# Shaping a helical minibinder for a HigA2-like protein

The target is a bacterial HigA2-like helix-turn-helix domain-containing protein, or possibly one domain of it: MTRQRFSSVWDAISDTPQEAENMKARAVLMRAINDRLDEFDWSQSTAGANLGLTQPRVSDLRRGKLGKFSLDALMDIAKKVGLTVELKITVDEKCGA

The starting design is a 92-residue minibinder: SEYEALKKKFEEARKELKNIKNHSEKDQLKLVKRFIKLALLTGDAKDISKYLQELVKIAPNMSKPVQVFLEDFLEAFKKEKPEIPVKYNINQ

Computed backbone of the complex, before any changes:
């Protein structure tokens, strides 16, 4: 087996490129959301009220539990913390499109 | 939930890992990738470290190409998540 260098761990283990891209997107959003939450310095109770989440769900979010949040859920939370998401779409030259 | 479904799959994957040397190289790679994915989806640094450390412990039972894959993954993981410790020794 040829040695490989991966730009993201999700590329190494995902069954499809689509899954890898989904997980990368979730990771990017989760990090951006938590950076915003660091700026607000809310208690877990206040964060729950502002985000419409239970306190345990806020704890999962703050700990970075990617498996508990869909991309859709993270987009909703991103809006509530004042993030504007802009998509940059590039063409993969190797797909022959 | 997606997390709870993956957690159940994680327990099933761990049972298969006990007999990894009896699997083909292709099946070993699939099993290793699935176990890593489940570990990463837990999202908790201590759990991730624990589960990846379990995988390293059984690495000698893997075929050589699968061991190389695991080494390459762990190098990428350390660069991406340096705060999560995983001790490994790939010398055979």
């Amino acid at each position: 087996m040829t040695r490989q260098r991966f730009s993201s761990v999700w590329d190494a283990i995902s069954d499809t490129p689509q899954e890898a891209e989904n997980m990368k997107a979730r990771a990017v959003l989760m990090r951006a959301i938590n950076d915003r939450l660091d700026e607000f310095d809310w208690s877990q109770s206040t964060a729950g009220a502002n985000l419409g989440l239970t306190q345990p769900r806020v704890s999962d979010l703050r700990r970075g539990k990617l498996g508990k949040f869909s991309l859709d859920a993270l987009m909703d939370i991103a809006k509530k913390v004042g993030l504007t998401v802009e998509l940059k779409i590039t063409v993969d030259e190797k797909c022959g499109a | 939930s997606e997390y709870e479904a993956l957690k159940k799959k994680f327990e099933e994957a761990r049972k298969e890992l006990k007999n990894i040397k009896n699997h083909s190289e292709k099946d070993q790679l699939k099993l290793v990738k699935r176990f890593i994915k489940l570990a990463l989806l837990t999202g908790d640094a201590k759990d991730i470290s624990k589960y990846l450390q379990e995988l390293v412990k059984i690495a000698p039972n893997m075929s050589k190409p699968v061991q190389v894959f695991l080494e390459d993954f762990l190098e990428a993981f350390k660069k991406e998540k340096p705060e999560i410790p995983v001790k490994y020794n790939i010398n055979q």

The site centres on a hydrophobic patch formed by target F6, V9, W10, A12 and I13, with charged residues such as R3, E19 and K68 around it. The binder's second and fourth helices cover this patch, while its first helix reaches target K68. Every structure and binding outcome described here comes from prediction rather than experiment. Each design makes its substitutions in the best design so far.

## Around the hydrophobic patch

Can the second helix take an acid, as in L40D? The design is predicted to bind worse. Binder L40 rests against target V9 and W10, and with aspartate there the complex cannot be modelled reliably. A charge is probably costly to bury against such nonpolar side chains.

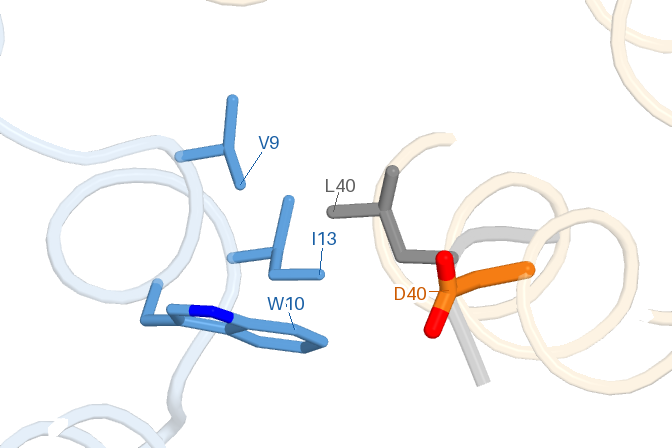
L40D is shown with the old side chain in gray, the new one in orange, and target V9, W10 and I13 in blue. Here and below, any dashes link polar atoms that lie close in one sampled model; the description keeps to bonds found in a majority of the models.

What does F69M do on the fourth helix? Predicted affinity falls. The binder's F69 ring lies against target F6 and A12, whereas the methionine version has no dependable placement. Both residues are hydrophobic, which suggests that the ring's shape or rigidity matters.

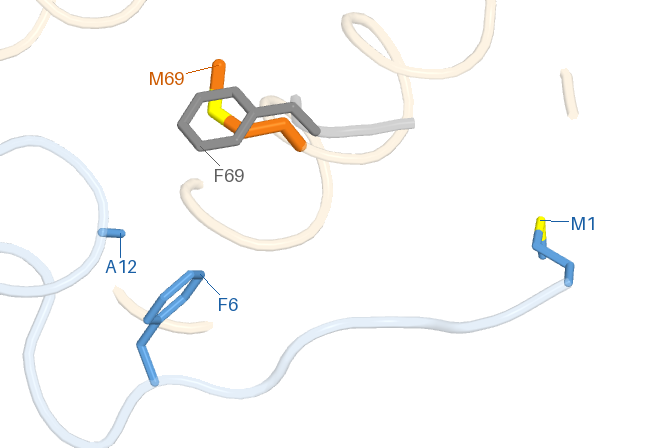
F69M appears alongside target M1, F6 and A12.

How does the charge reversal K33E fare? It is predicted to be damaging. Binder K33 leans on target I13 without forming a salt bridge, and glutamate leaves the binding arrangement uncertain. One possible reason is that an acid suits poorly a region that includes target D15 and E19.

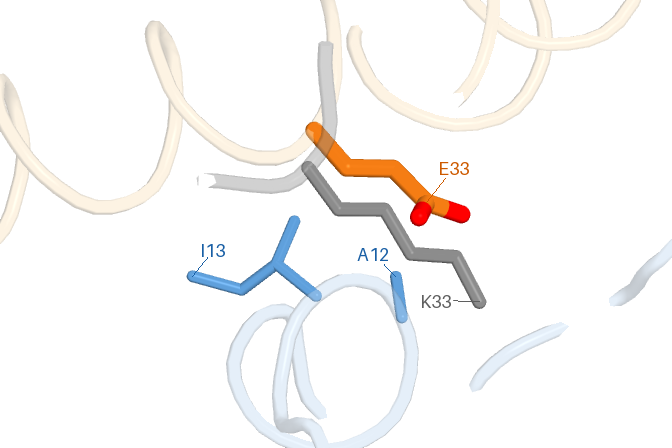
K33E is drawn with target A12 and I13.

Does a polar side chain suit the end of the second helix, with L41Q? This design is predicted to bind worse. Binder L41 contacts target W10 and G67, and its backbone hydrogen-bonds to that of G67. Glutamine yields no trustworthy complex, perhaps because its amide replaces a nonpolar surface that fits there.

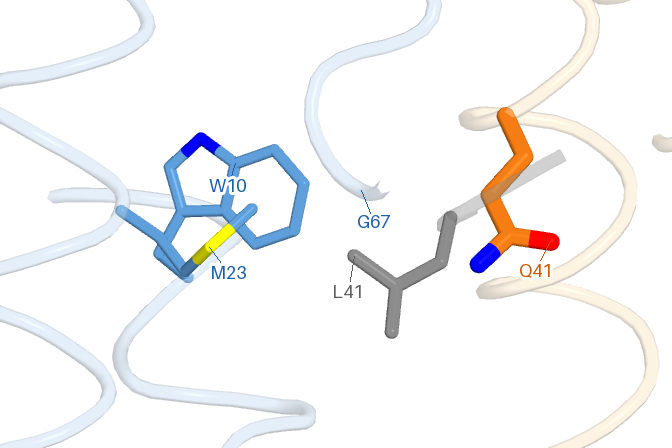
L41Q is shown with target W10, M23 and G67.

## Toward target R63 to K68

What happens when Y3F removes a hydroxyl from the first helix? Predicted affinity rises sharply, making this the best design so far. Binder Y3 lies against target K68, while F3 contacts both G67 and K68. Elsewhere, binder D44 gains a salt bridge to target R63. Losing the hydroxyl may let the ring, and this side of the binder, settle more snugly.

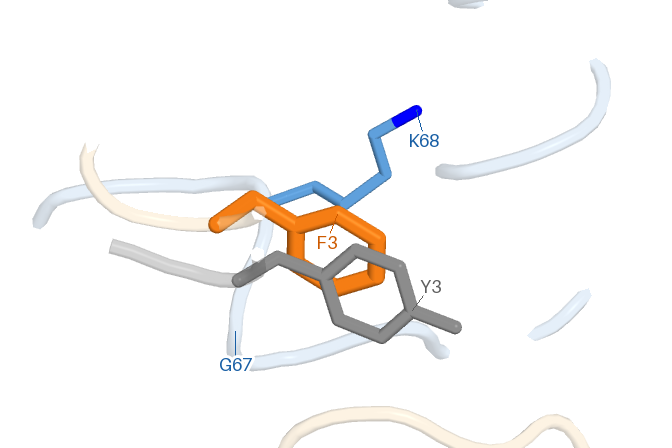
Y3F appears with target G67 and K68.

With F3 in place, how does L41M do? It is predicted to bind far worse. Binder L41 now contacts target M23 as well as W10 and G67, but methionine gives no reliable arrangement. Taken with the glutamine result, this suggests that leucine's branched shape matters in addition to its hydrophobicity.

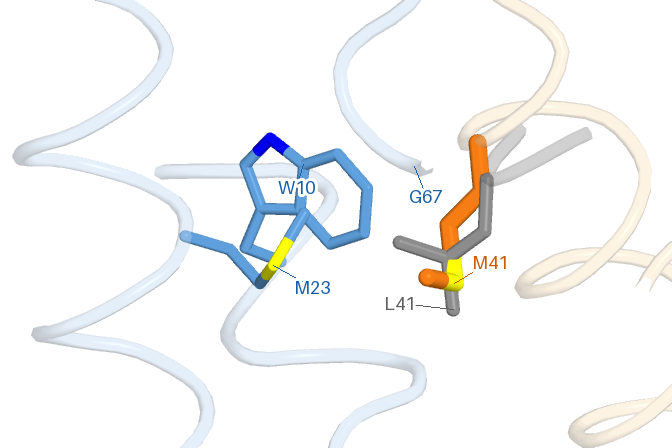
L41M is drawn with target W10, M23 and G67.

What if two charged residues become neutral, in K37N+D44Y? Predicted affinity drops steeply. Binder N37 still touches target I13 but lacks the lysine's salt bridges to D15 and E19. Binder Y44 lies against target R63 and K65 without the aspartate's bridge to R63, and binder L41 loses target W10. Lost charge pairing is a plausible cause, though neither substitution is tested alone.

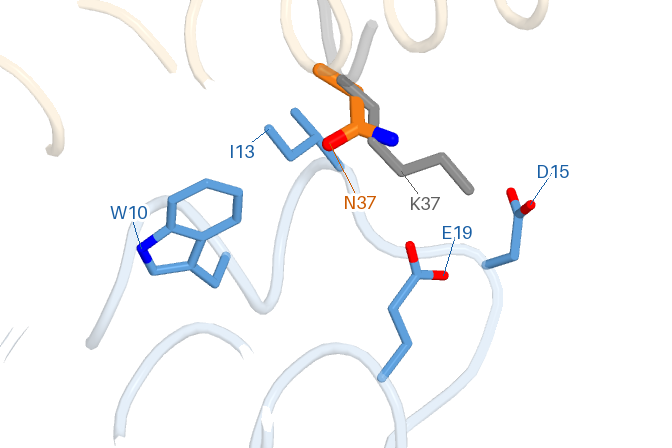
K37N is shown with target W10, I13, D15 and E19.

Does T42I matter, at the end of the second helix? It is predicted to be advantageous and is carried forward. Binder T42 has no consistent target contact, and I42 only grazes target K65, so the contacts do little to explain the gain.

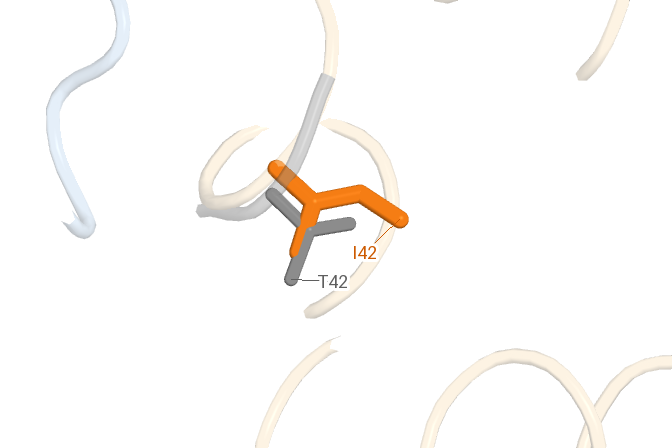
T42I is shown with no target residue close enough to draw.

Would a smaller side chain serve in L41A? The design is predicted to bind much worse. Alanine keeps the backbone hydrogen bond to target G67 but gives up leucine's packing against W10, M23 and G67. Binder F69 also loses target A12. The backbone bond alone appears insufficient, and leucine outperforms the polar, flexible and small alternatives tried.

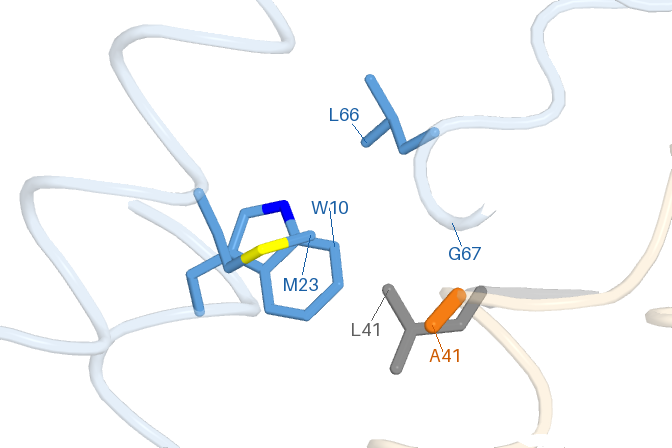
L41A appears with target W10, M23, L66 and G67.

## The target's N-terminal stretch and the interface rim

What comes of P65G, early in the fourth helix? It is predicted to be tolerated, with essentially no change, and is not kept. Proline and glycine both merely brush target M1, consistent with a peripheral position.

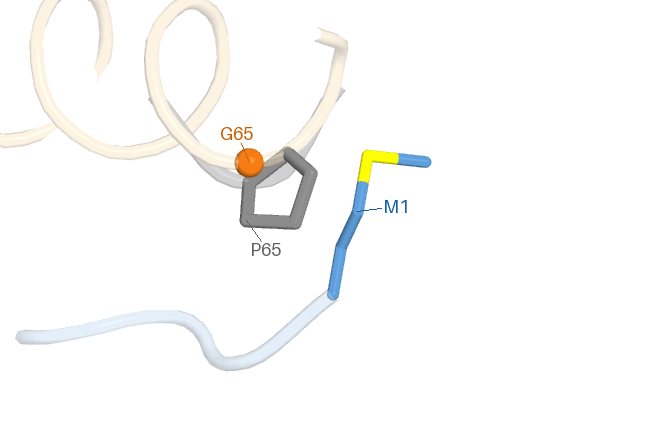
P65G is drawn with target M1.

And a proline further along that helix, with E71P? Predicted affinity falls. Binder E71 forms a salt bridge with target R3, while P71 has no lasting contact, and binder V68 loses its hold on R3 too. Besides removing the charge, proline may distort the helix because it cannot donate a backbone hydrogen bond.

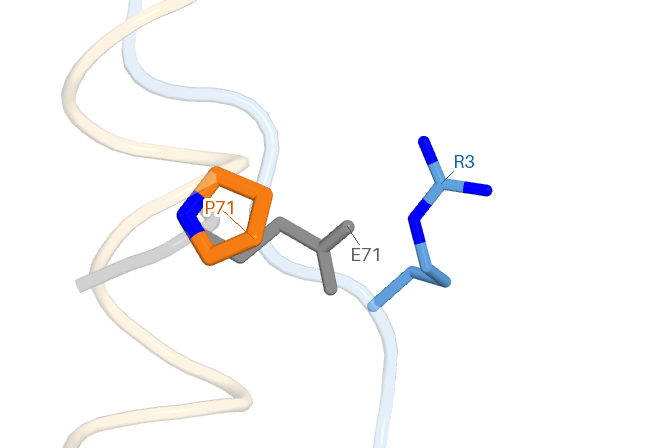
E71P is shown with target R3.

How does the site respond to the added bulk of A76W? The substitution is predicted to be severely damaging. Binder A76 sits against target F6, and the tryptophan design cannot be placed with any certainty. A space that suits a methyl group probably has no room for an indole ring.

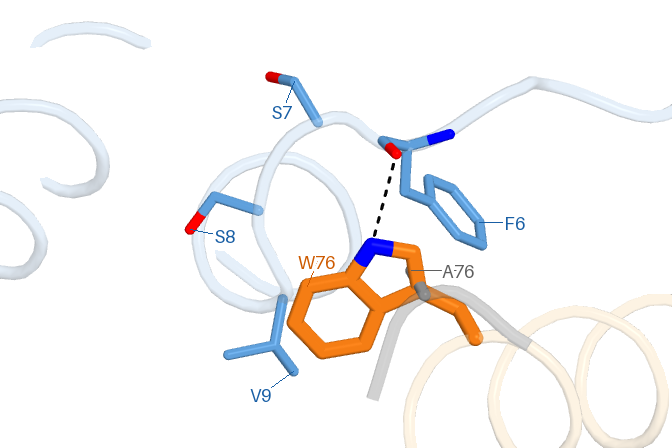
A76W appears with target F6, S7, S8 and V9.

Back on the first helix, what does L6T change? The design is predicted to bind worse. Binder L6 makes only glancing contact with target G67, and threonine has no regular contact. So small a difference hardly explains the result, though leucine may also support the binder's own helix better.

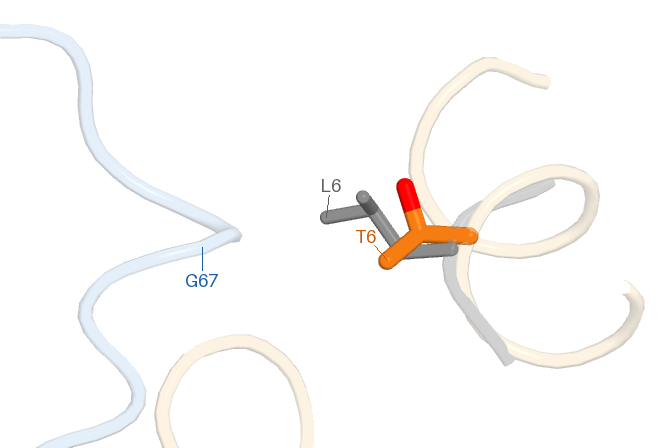
L6T is drawn with target G67.

What about pairing a loop substitution with a longer acid, in D44T+D72E? Predicted affinity falls a long way. Binder T44 touches target R63, as D44 does. On the fourth helix, binder D72 nestles against target R3 and Q4, with a salt bridge to R3 and a hydrogen bond to the Q4 backbone, whereas E72 only skims R3 and F6. Binder V68 and E71 lose target R3 as well. This hints that the acid's length matters, but the two substitutions cannot be separated.

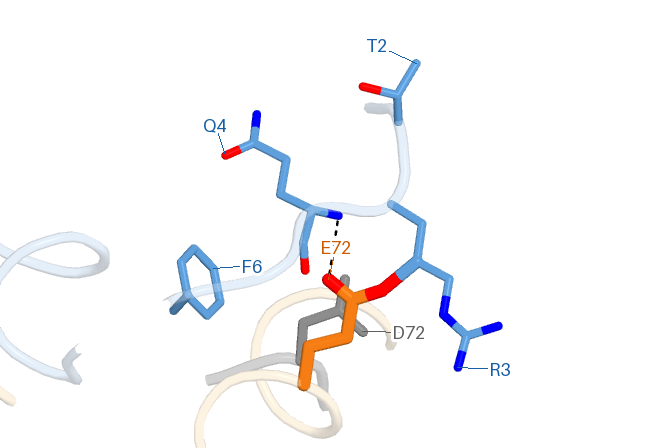
D72E is shown with target T2, R3, Q4 and F6.

## The fourth helix and target V9

What do new aromatic rings bring in L74F+K81Y? The design is predicted to bind better, and both substitutions join the best design so far. Binder position 74 has no sustained target contact before or after. In the following loop, K81 has none either, but Y81 lies against target V9 and hydrogen-bonds to W10. Binder D72 also picks up target F6, and binder E80 gains packing and a hydrogen bond with target S8, although binder L41 loses target W10. Tyrosine offers the more visible explanation, yet F74 could contribute from within the binder.

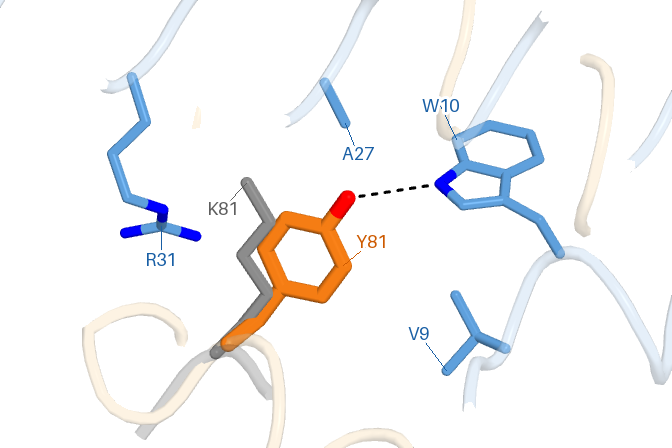
K81Y appears with target V9, W10, A27 and R31.

How does the end of the fourth helix take F77I+E80H? The pair is predicted to be highly damaging. Binder I77 meets target V9, as F77 does. Binder E80 packs against target S8 and V9, hydrogen-bonds to S8 and the V9 backbone, and bonds through its own backbone to target R31. H80 trades all this for packing on target S7 and a hydrogen bond to its backbone. Binder L41 and A76 also lose target L66 and F6, respectively. The disrupted glutamate network is a likely cause, though the smaller residue at 77 may share responsibility.

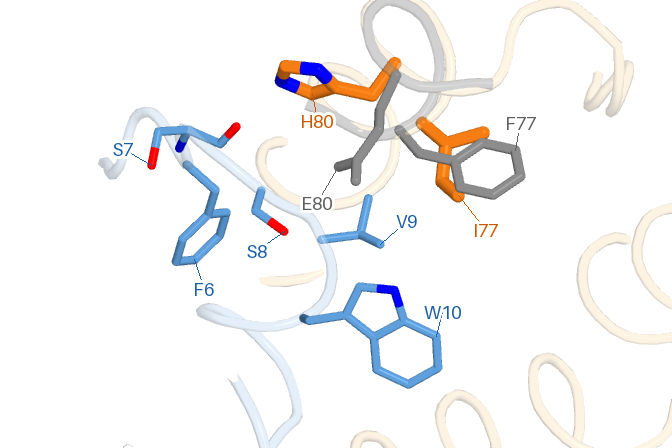
F77I+E80H is drawn with target F6, S7, S8, V9 and W10.

What happens when position 80 changes alone, with E80R? Predicted affinity plunges. In place of glutamate's hydrogen bonds, arginine makes only faint contact with target V9 and A27. The losses spread to binder Y81's hydrogen bond with target W10, binder E83's salt bridge with target R31, and binder L41's contact with target L66. Both designs altered here fit the idea that this spot favors a carboxylate able to accept hydrogen bonds.

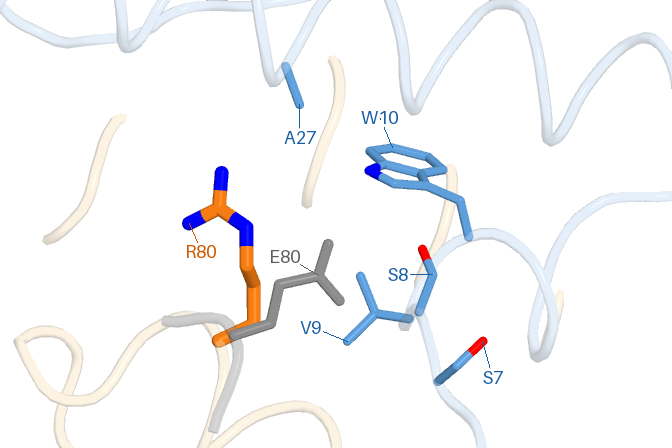
E80R is shown with target S7, S8, V9, W10 and A27.

Where does G43A+F73D lead? The design is predicted to bind far worse. In the binder's loop, A43 brushes target R63 in addition to the G64 and K65 that glycine grazes. Binder D44 gains a salt bridge to target K65, and the backbone of binder A45 gains a hydrogen bond to that of target R63. On the fourth helix, however, F73's packing against target V9 and I13 gives way to D73's marginal contact with V9, A12 and I13. A charge on the hydrophobic patch probably outweighs the new loop contacts, although neither substitution is isolated.

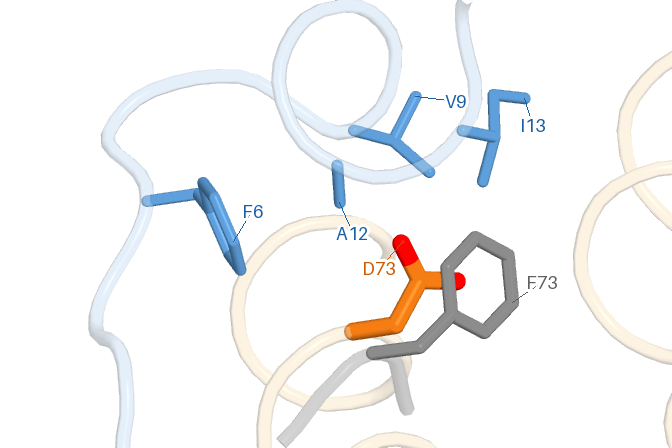
F73D appears with target F6, V9, A12 and I13.

## The interface as a whole

The best design overall carries Y3F+T42I+L74F+K81Y and is predicted to bind far better than the starting design, with a confidently modelled interface: SEFEALKKKFEEARKELKNIKNHSEKDQLKLVKRFIKLALLIGDAKDISKYLQELVKIAPNMSKPVQVFLEDFFEAFKKEYPEIPVKYNINQ

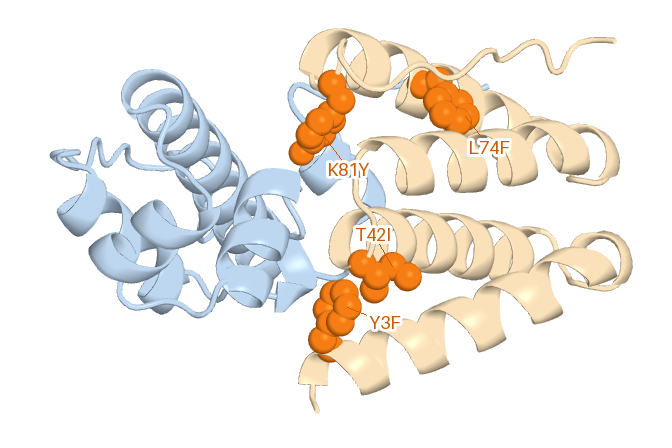
The final complex is shown with the target in pale blue, the binder in pale orange, and side chains that differ from the start as orange spheres.

The predictions favor a closely fitted nonpolar surface over the target's hydrophobic patch, supplied by binder I36, L40, F69, F73 and F77, with a small alanine at 76. Near target G67, they favor leucine at binder position 41 and phenylalanine over tyrosine at 3. Binder L6 and I42 are also preferred, despite little direct contact.

Around that core, the predictions favor matched charges and hydrogen bonds. Binder K37 faces target D15 and E19, with binder K33 alongside. Binder D44 pairs with target R63, and binder E71 and D72 hold target R3. Binder E80 anchors on target S8 and V9, while binder Y81, favored together with F74, extends the interface over target V9 and W10.

The same predictions argue against putting acids on the hydrophobic patch, reversing the charge at binder position 33 or 80, and placing proline at 71 or a bulky ring at 76. Even mild hydrophobic swaps at 41 and 69 lower predicted affinity, so side chains there appear to need the matching shape as well as the matching chemistry.